# Side-chain variants of a minibinder against acyl carrier protein

The target was an acyl carrier protein, a member of the family that shuttles growing acyl chains between biosynthetic enzymes. Its binding site was a mostly helical surface, with a nonpolar patch bordered by charged and polar residues.

Target sequence: MDRMDLKDEDQDTPVPDRAGLSLTVRTAVSDVLGTEVDDISETTDLGNDFGIDSLELMDVGARLENVLRVKIQISDLVEARTVGDAVDLLERRLAGAV

Starting minibinder, 85 residues: SPVVERVARDYLERLKERIRRMGYPDPDGELLDAVEEVVEKHLAGDDDYADLIERIAEYVPDPDDFRFIVYVLQYIGYLVRALRQ

Here is the predicted structure of the unmutated complex.
């Protein structure tokens, strides 16, 4: 079919589906803590499994605001216990943003 | 309230330690003093600290480091207001 799906590389901006959001969150956690992204799953408990403190969590949140260009309410951020909680928060935020 | 002050100062000291590890030159302590002064403004209920944020920006050129500092300072302000009623 059609000469080619256009592999124009510069248009590979990921749509923020859940898998993309999960990777984004795990990458931010990896950047802050120095762990490998592959060692982070959505069930990872940020406090219990990695010992993230509240300042490190805020560092993650600030990075996520920068990457995703959304506002993350600080009250919502401090209530997230797992990586999956953070992904859920972002998913709802992006869906409600129009 | 001594509880509100204790919580805010705990976060202040942890933030200052983190900033020291960032390694920006601060020979007269002006960066750390500006950060502390924002927290004192929160404790006093004084919202006039935009000049202090601009001073912090002068010492912290990395935008991720700067955003982190501001985010923590905003969190401290949130806690102070939420706990005081």
């Amino acid at each position: 079919m059609d000469r080619m799906d256009l592999k124009d590389e510069d248009q590979d901006t990921p749509v923020p589906d859940r898998a993309g959001l999960s990777l984004t969150v795990r990458t931010a956690v990896s950047d802050v803590l120095g762990t490998e992204v592959d060692d982070i799953s959505e069930t990872t408990d940020l406090g219990n499994d990695f010992g993230i403190d509240s300042l490190e969590l805020m560092d993650v949140g600030a990075r996520l605001e920068n990457v995703l260009r959304v506002k993350i309410q600080i009250s919502d951020l401090v209530e997230a216990r797992t990586v999956g909680d953070a992904v859920d928060l972002l998913e709802r935020r992006l869906a409600g943003a129009v | 309230s001594p509880v509100v002050e204790r919580v805010a100062r705990d976060y202040l000291e942890r933030l200052k330690e983190r900033i020291r590890r960032m390694g920006y030159p601060d020979p007269d302590g002006e960066l750390l003093d500006a950060v502390e002064e924002v927290v004192e403004k929160h404790l006093a209920g004084d919202d006039d600290y935009a000049d202090l944020i601009e001073r912090i920006a002068e010492y912290v050129p990395d935008p991720d480091d700067f955003r982190f500092i501001v985010y923590v300072l905003q969190y401290i302000g949130y806690l102070v207001r939420a706990l005081r009623q």

All structures and binding effects described here were computed, and none was measured.

In the starting model, binder helix 4 laid F68, Y71, V72 and Y75 across the patch around target L55, M58 and I74, while binder D64 and R67 sat near target R63 and N66. From binder helix 1, Y11, R14 and R18 reached target S54, D53 and D59, respectively. This design served as the first running best.

## R14L

The modeling suggested that R14L, in helix 1, loosened binding relative to the running best. The arginine had formed a salt bridge with target D53 and rested against L55. Leucine could not pair with the aspartate, but the mutant had no reliable pose, so the cause remained uncertain.

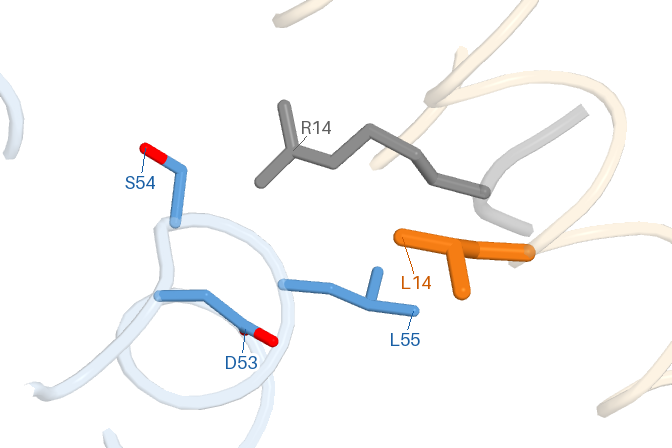
R14L near target D53, S54 and L55, with the old side chain in gray, the new one in orange and target residues in blue. Throughout, dashed lines are the polar contacts of just the one model drawn; the text follows the consensus of the predictions, so the two can differ.

## V72W

With V72W in place, the binder was predicted to underperform the running best. This helix 4 valine had lain against target M58, and the tryptophan mutant could not be placed with confidence. The bulky indole probably needed more room than the interface offered.

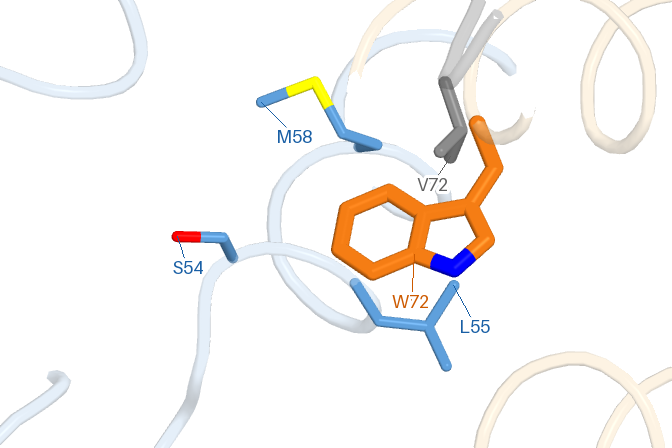
V72W beside target S54, L55 and M58.

## R14Y

The prediction for R14Y was that it bound the target worse. No dependable arrangement emerged to replace the arginine's contacts with target D53 and L55. Like leucine, tyrosine brought a sizable hydrophobic group to a polar edge, which may have been a poor match.

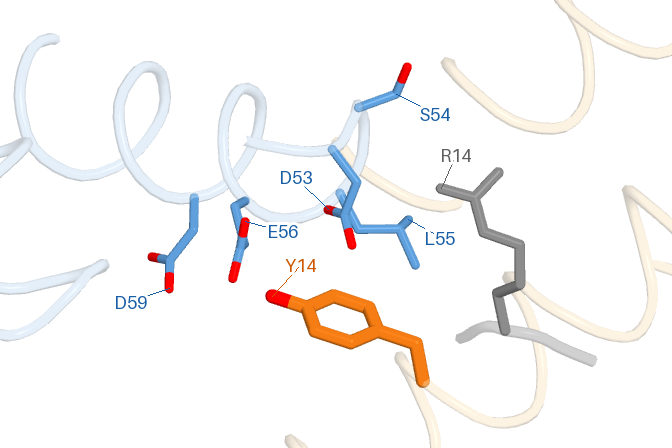
R14Y with target D53, S54, L55, E56 and D59.

## R14A

Our calculations indicated that R14A was roughly neutral toward complex formation. Alanine still touched target L55 but gave up the salt bridge to D53. Binder Y71, Y75 and Y78 picked up packing against target E65, S54 and V78, respectively, while binder D64 parted from target R63 and binder R67 from target N66.

The bridge to target D53 thus looked dispensable, and its loss alone was unlikely to explain the leucine and tyrosine results. The starting design remained the running best.

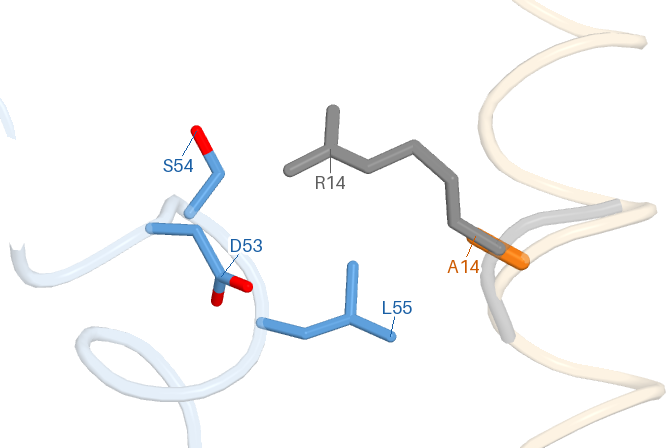
R14A next to target D53, S54 and L55.

## Y75I

Versus the running best, Y75I was predicted to bind worse. The helix 4 tyrosine had spanned target M58 and I74, whereas the mutant gave no trustworthy complex. Isoleucine was nonpolar enough for this patch but may have lacked the ring's reach and flat face.

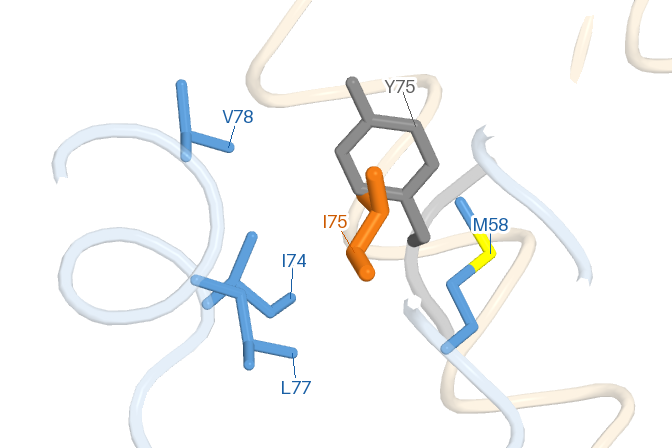
Y75I among target M58, I74, L77 and V78.

## Y11F

The modeled complex suggested that Y11F left binding about unchanged. Removing the hydroxyl from this helix 1 residue cost the hydrogen bond to target S54 and the contact with L55, although the ring stayed against S54.

Elsewhere, binder F68 met target M58, binder Y71 met target E65 and binder V72 met target L55, while binder D64 lost its bridge to target R63. These shifts may have balanced out. The mutation was not kept.

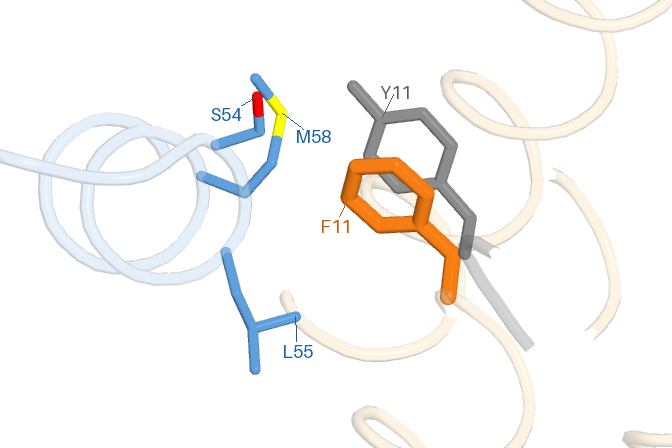
Y11F alongside target S54, L55 and M58.

## Y71D

With Y71D in place, the binder fell behind the running best in the calculations. The helix 4 tyrosine had nestled among target M58, G61, I74 and L77 and hydrogen-bonded to the backbone of I72. The mutant found no convincing pose, plausibly because a carboxylate is costly to strip of water and bury among nonpolar groups.

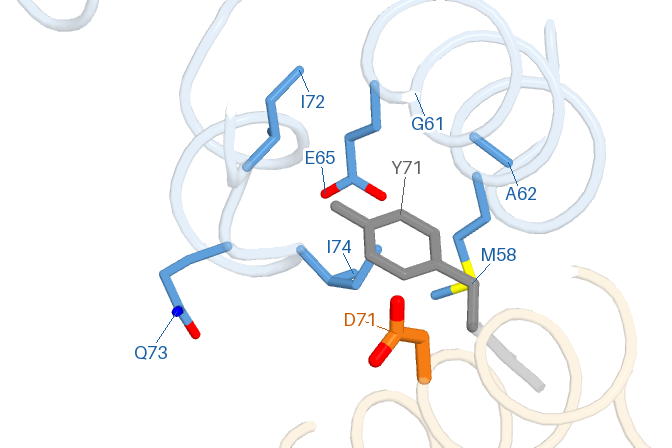
Y71D with target M58, G61, A62, E65, I72, Q73 and I74.

## Y71R

For Y71R, the computed result was weaker binding. The tyrosine's packing around target M58 and L77 gave way to an uncertain complex. Since charges of either sign had fared poorly, this part of the target appeared to prefer an uncharged occupant.

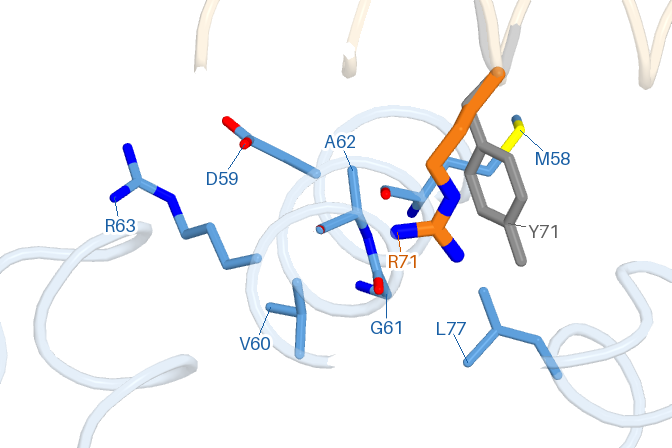
Y71R overlaid on the earlier design's pose, with target M58, D59, V60, G61, A62, R63 and L77.

## L15E

Our calculations indicated that L15E disfavored complex formation. This helix 1 leucine had only grazed target L55, and the mutant's placement was unreliable. So light a contact explained little. Glutamate may have put charge too near a nonpolar surface or disturbed the binder's own packing.

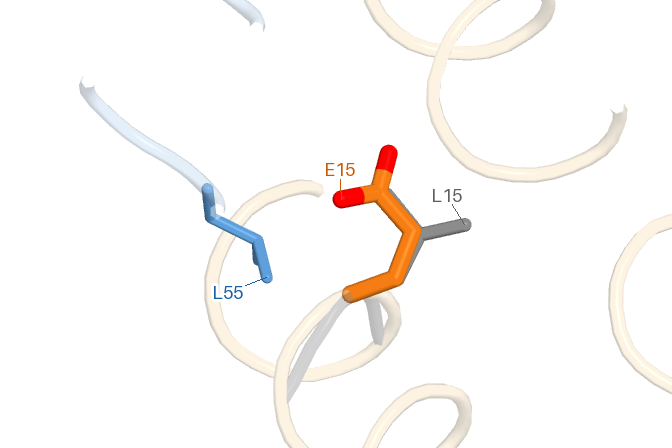
L15E superposed on the earlier design's pose, near target L55.

## Y75R

Compared with the running best, Y75R was expected to bind less well. The ring had covered target M58 and I74, and no well-defined complex was obtained with arginine. Taken with Y75I, this suggested that neither length nor hydrophobicity alone could stand in for the tyrosine.

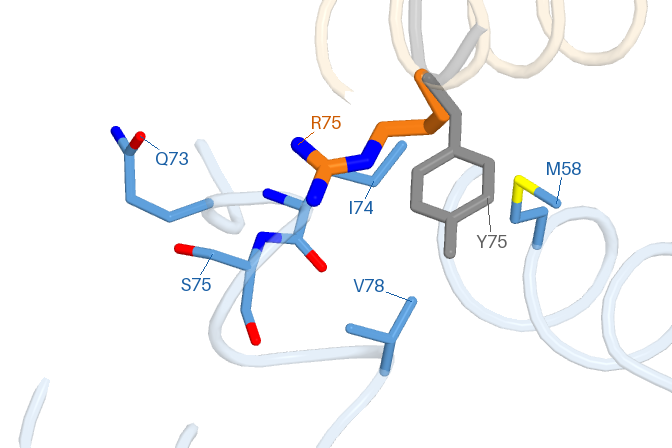
Y75R laid onto the earlier design's pose, with target M58, Q73, I74, S75 and V78.

## D64I

The modeled complex suggested that D64I, in helix 4, tightened binding. The aspartate's salt bridge with target R63 was replaced by isoleucine packing against N66, which binder R67 no longer touched. Binder F68 also reached target M58, and binder Y71 gained contact with target A62 and a hydrogen bond to E65.

An exposed salt bridge often contributes little because water competes for its charges, so closer packing along the helix may have been worth more. D64I was carried forward.

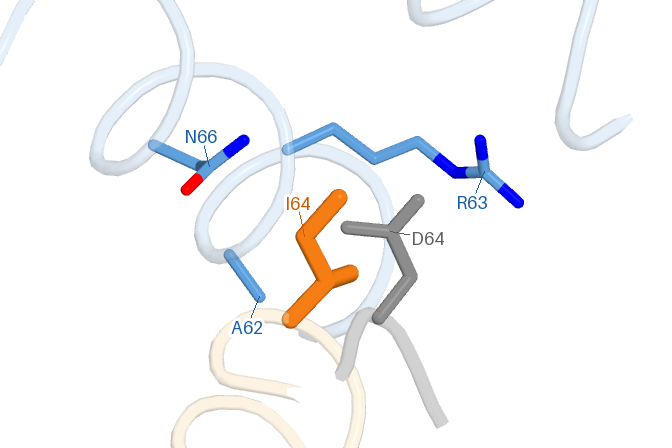
D64I beside target A62, R63 and N66.

## V72A

With V72A added, the binder was predicted to outperform the running best. Valine had pressed against target L55 and M58 in that design, whereas alanine only brushed them. Binder R67 gained contact with target E65, and binder R14 lost its packing on target L55.

Together with the tryptophan result, this suggested a tight spot where a small side chain let helix 4 sit more comfortably. The running best became D64I/V72A.

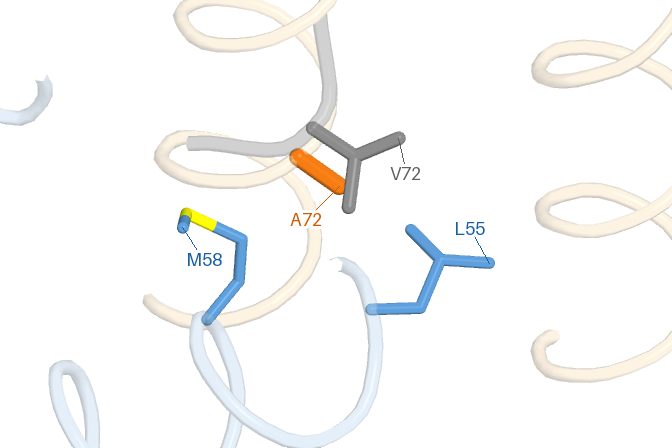
V72A facing target L55 and M58.

## F68H

The F68H mutant came out as a weaker binder in the prediction. The helix 4 phenylalanine had lain across target L55, M58 and D59. Histidine stayed on M58 and D59 but traded the L55 packing for a hydrogen bond to that residue's backbone, and binder Y71 lost its packing against target E65. The new bond apparently did not repay the loss of a larger, less polar ring, and F68 was retained.

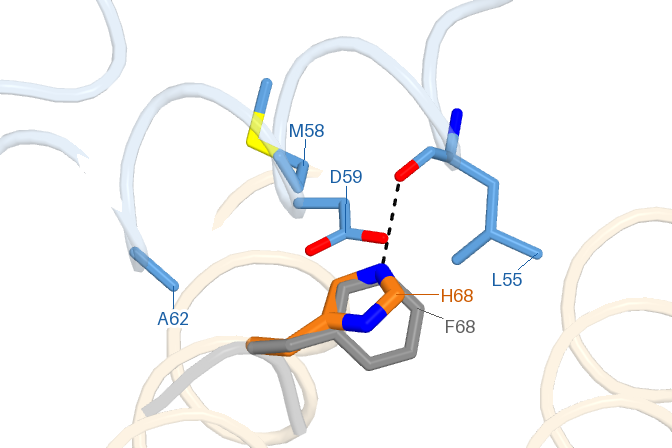
F68H with target L55, M58, D59 and A62.

## Y71L

Our calculations indicated that Y71L strongly favored complex formation. Tyrosine had contacted target M58, G61, A62, E65, I72 and I74, with hydrogen bonds to E65 and the I72 backbone. Leucine let go of E65 and I72, kept the rest and added L77. Binder R14 regained target L55 and binder I64 reached target A62, while binder R67 lost its packing on target E65.

A compact nonpolar side chain probably fitted this hollow well enough to outweigh the lost hydrogen bonds, consistent with the poor showing of aspartate and arginine. The running best became D64I/Y71L/V72A.

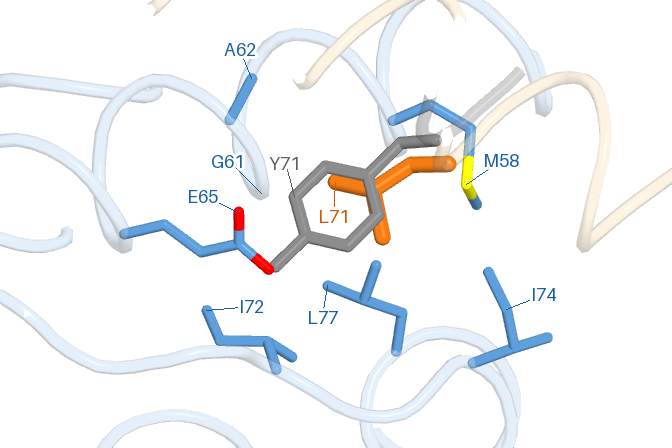
Y71L among target M58, G61, A62, E65, I72, I74 and L77.

## Y11E

Versus the running best, Y11E was predicted to bind better. Glutamate hydrogen-bonded to target S54, as tyrosine had. Binder R14 gained its own hydrogen bond to that serine and binder Y78 met target S75, while binder L71 slipped away from target I74.

The contacts did not clearly explain the gain, especially as Y11F had shed the hydrogen bond without a predicted penalty. Glutamate may have suited the polar edge or helped orient binder R14. Y11E was kept.

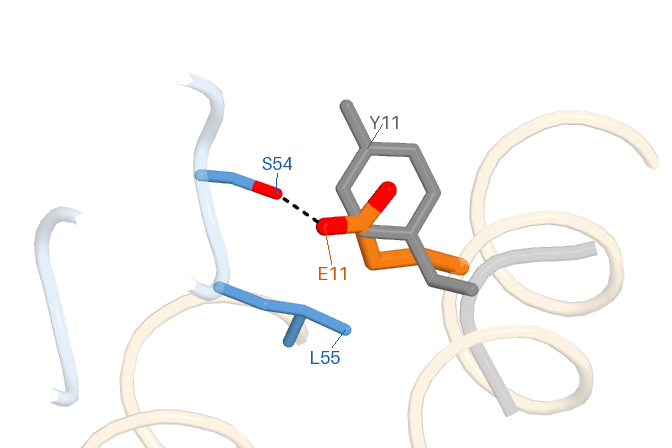
Y11E next to target S54 and L55.

## R14H

The modeled complex suggested that R14H did not appreciably change binding. Histidine stayed against target L55 but lacked the arginine's salt bridge to D53 and hydrogen bond to S54. Binder L71 recovered target I74, and binder Y78 left target S75. As with alanine, the arginine's polar contacts seemed optional, and the running best stood.

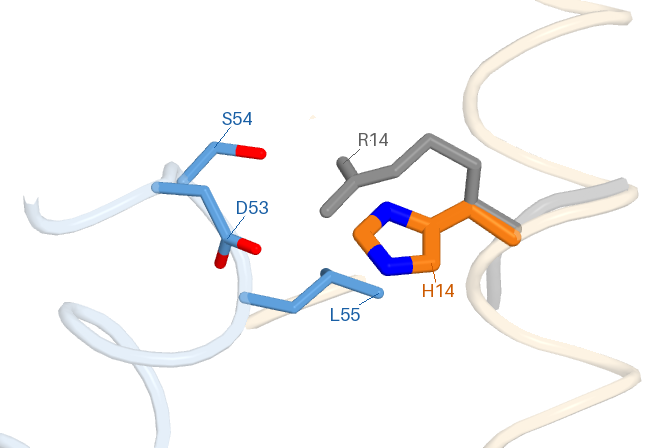
R14H near target D53, S54 and L55.

## Y11E/D64I/Y71L/V72A

The best design overall combined Y11E/D64I/Y71L/V72A. It was predicted to bind far better than the start, and its interface was modeled with confidence.

Final sequence: SPVVERVARDELERLKERIRRMGYPDPDGELLDAVEEVVEKHLAGDDDYADLIERIAEYVPDPIDFRFIVLALQYIGYLVRALRQ

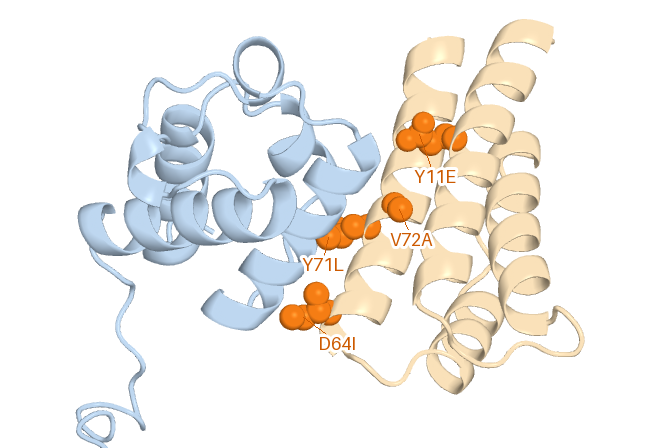
The whole final complex, with the target in pale blue, the binder in pale orange and side chains that differ from the start as orange spheres.

## What the predictions favored

Binder helix 4 carried the nonpolar center of the interface. The predictions favored leucine at binder position 71, against target M58, G61 and A62, and a small alanine beside it at 72. Aromatic rings were preferred on either side, with binder F68 over target L55, M58 and D59, and binder Y75 over target S54, M58, I74 and V78. At binder position 64, isoleucine against target A62 and N66 did better than a salt-bridging aspartate.

Binder helix 1 covered the polar edge, where glutamate was favored at position 11, facing target S54. Binder position 14 accepted arginine, alanine or histidine. Other final contacts went untested: binder R18 paired with target D59, binder R67 paired with target E65 despite the nearby positive charge of target K71, and binder Q74 and Y78 lay against target I74.

On the binder, the predictions argued against charge at 71, tryptophan at 72, histidine at 68, isoleucine or arginine at 75, glutamate at 15, and leucine or tyrosine at 14. Across the center of this site, they favored well-fitted nonpolar side chains over extra hydrogen bonds.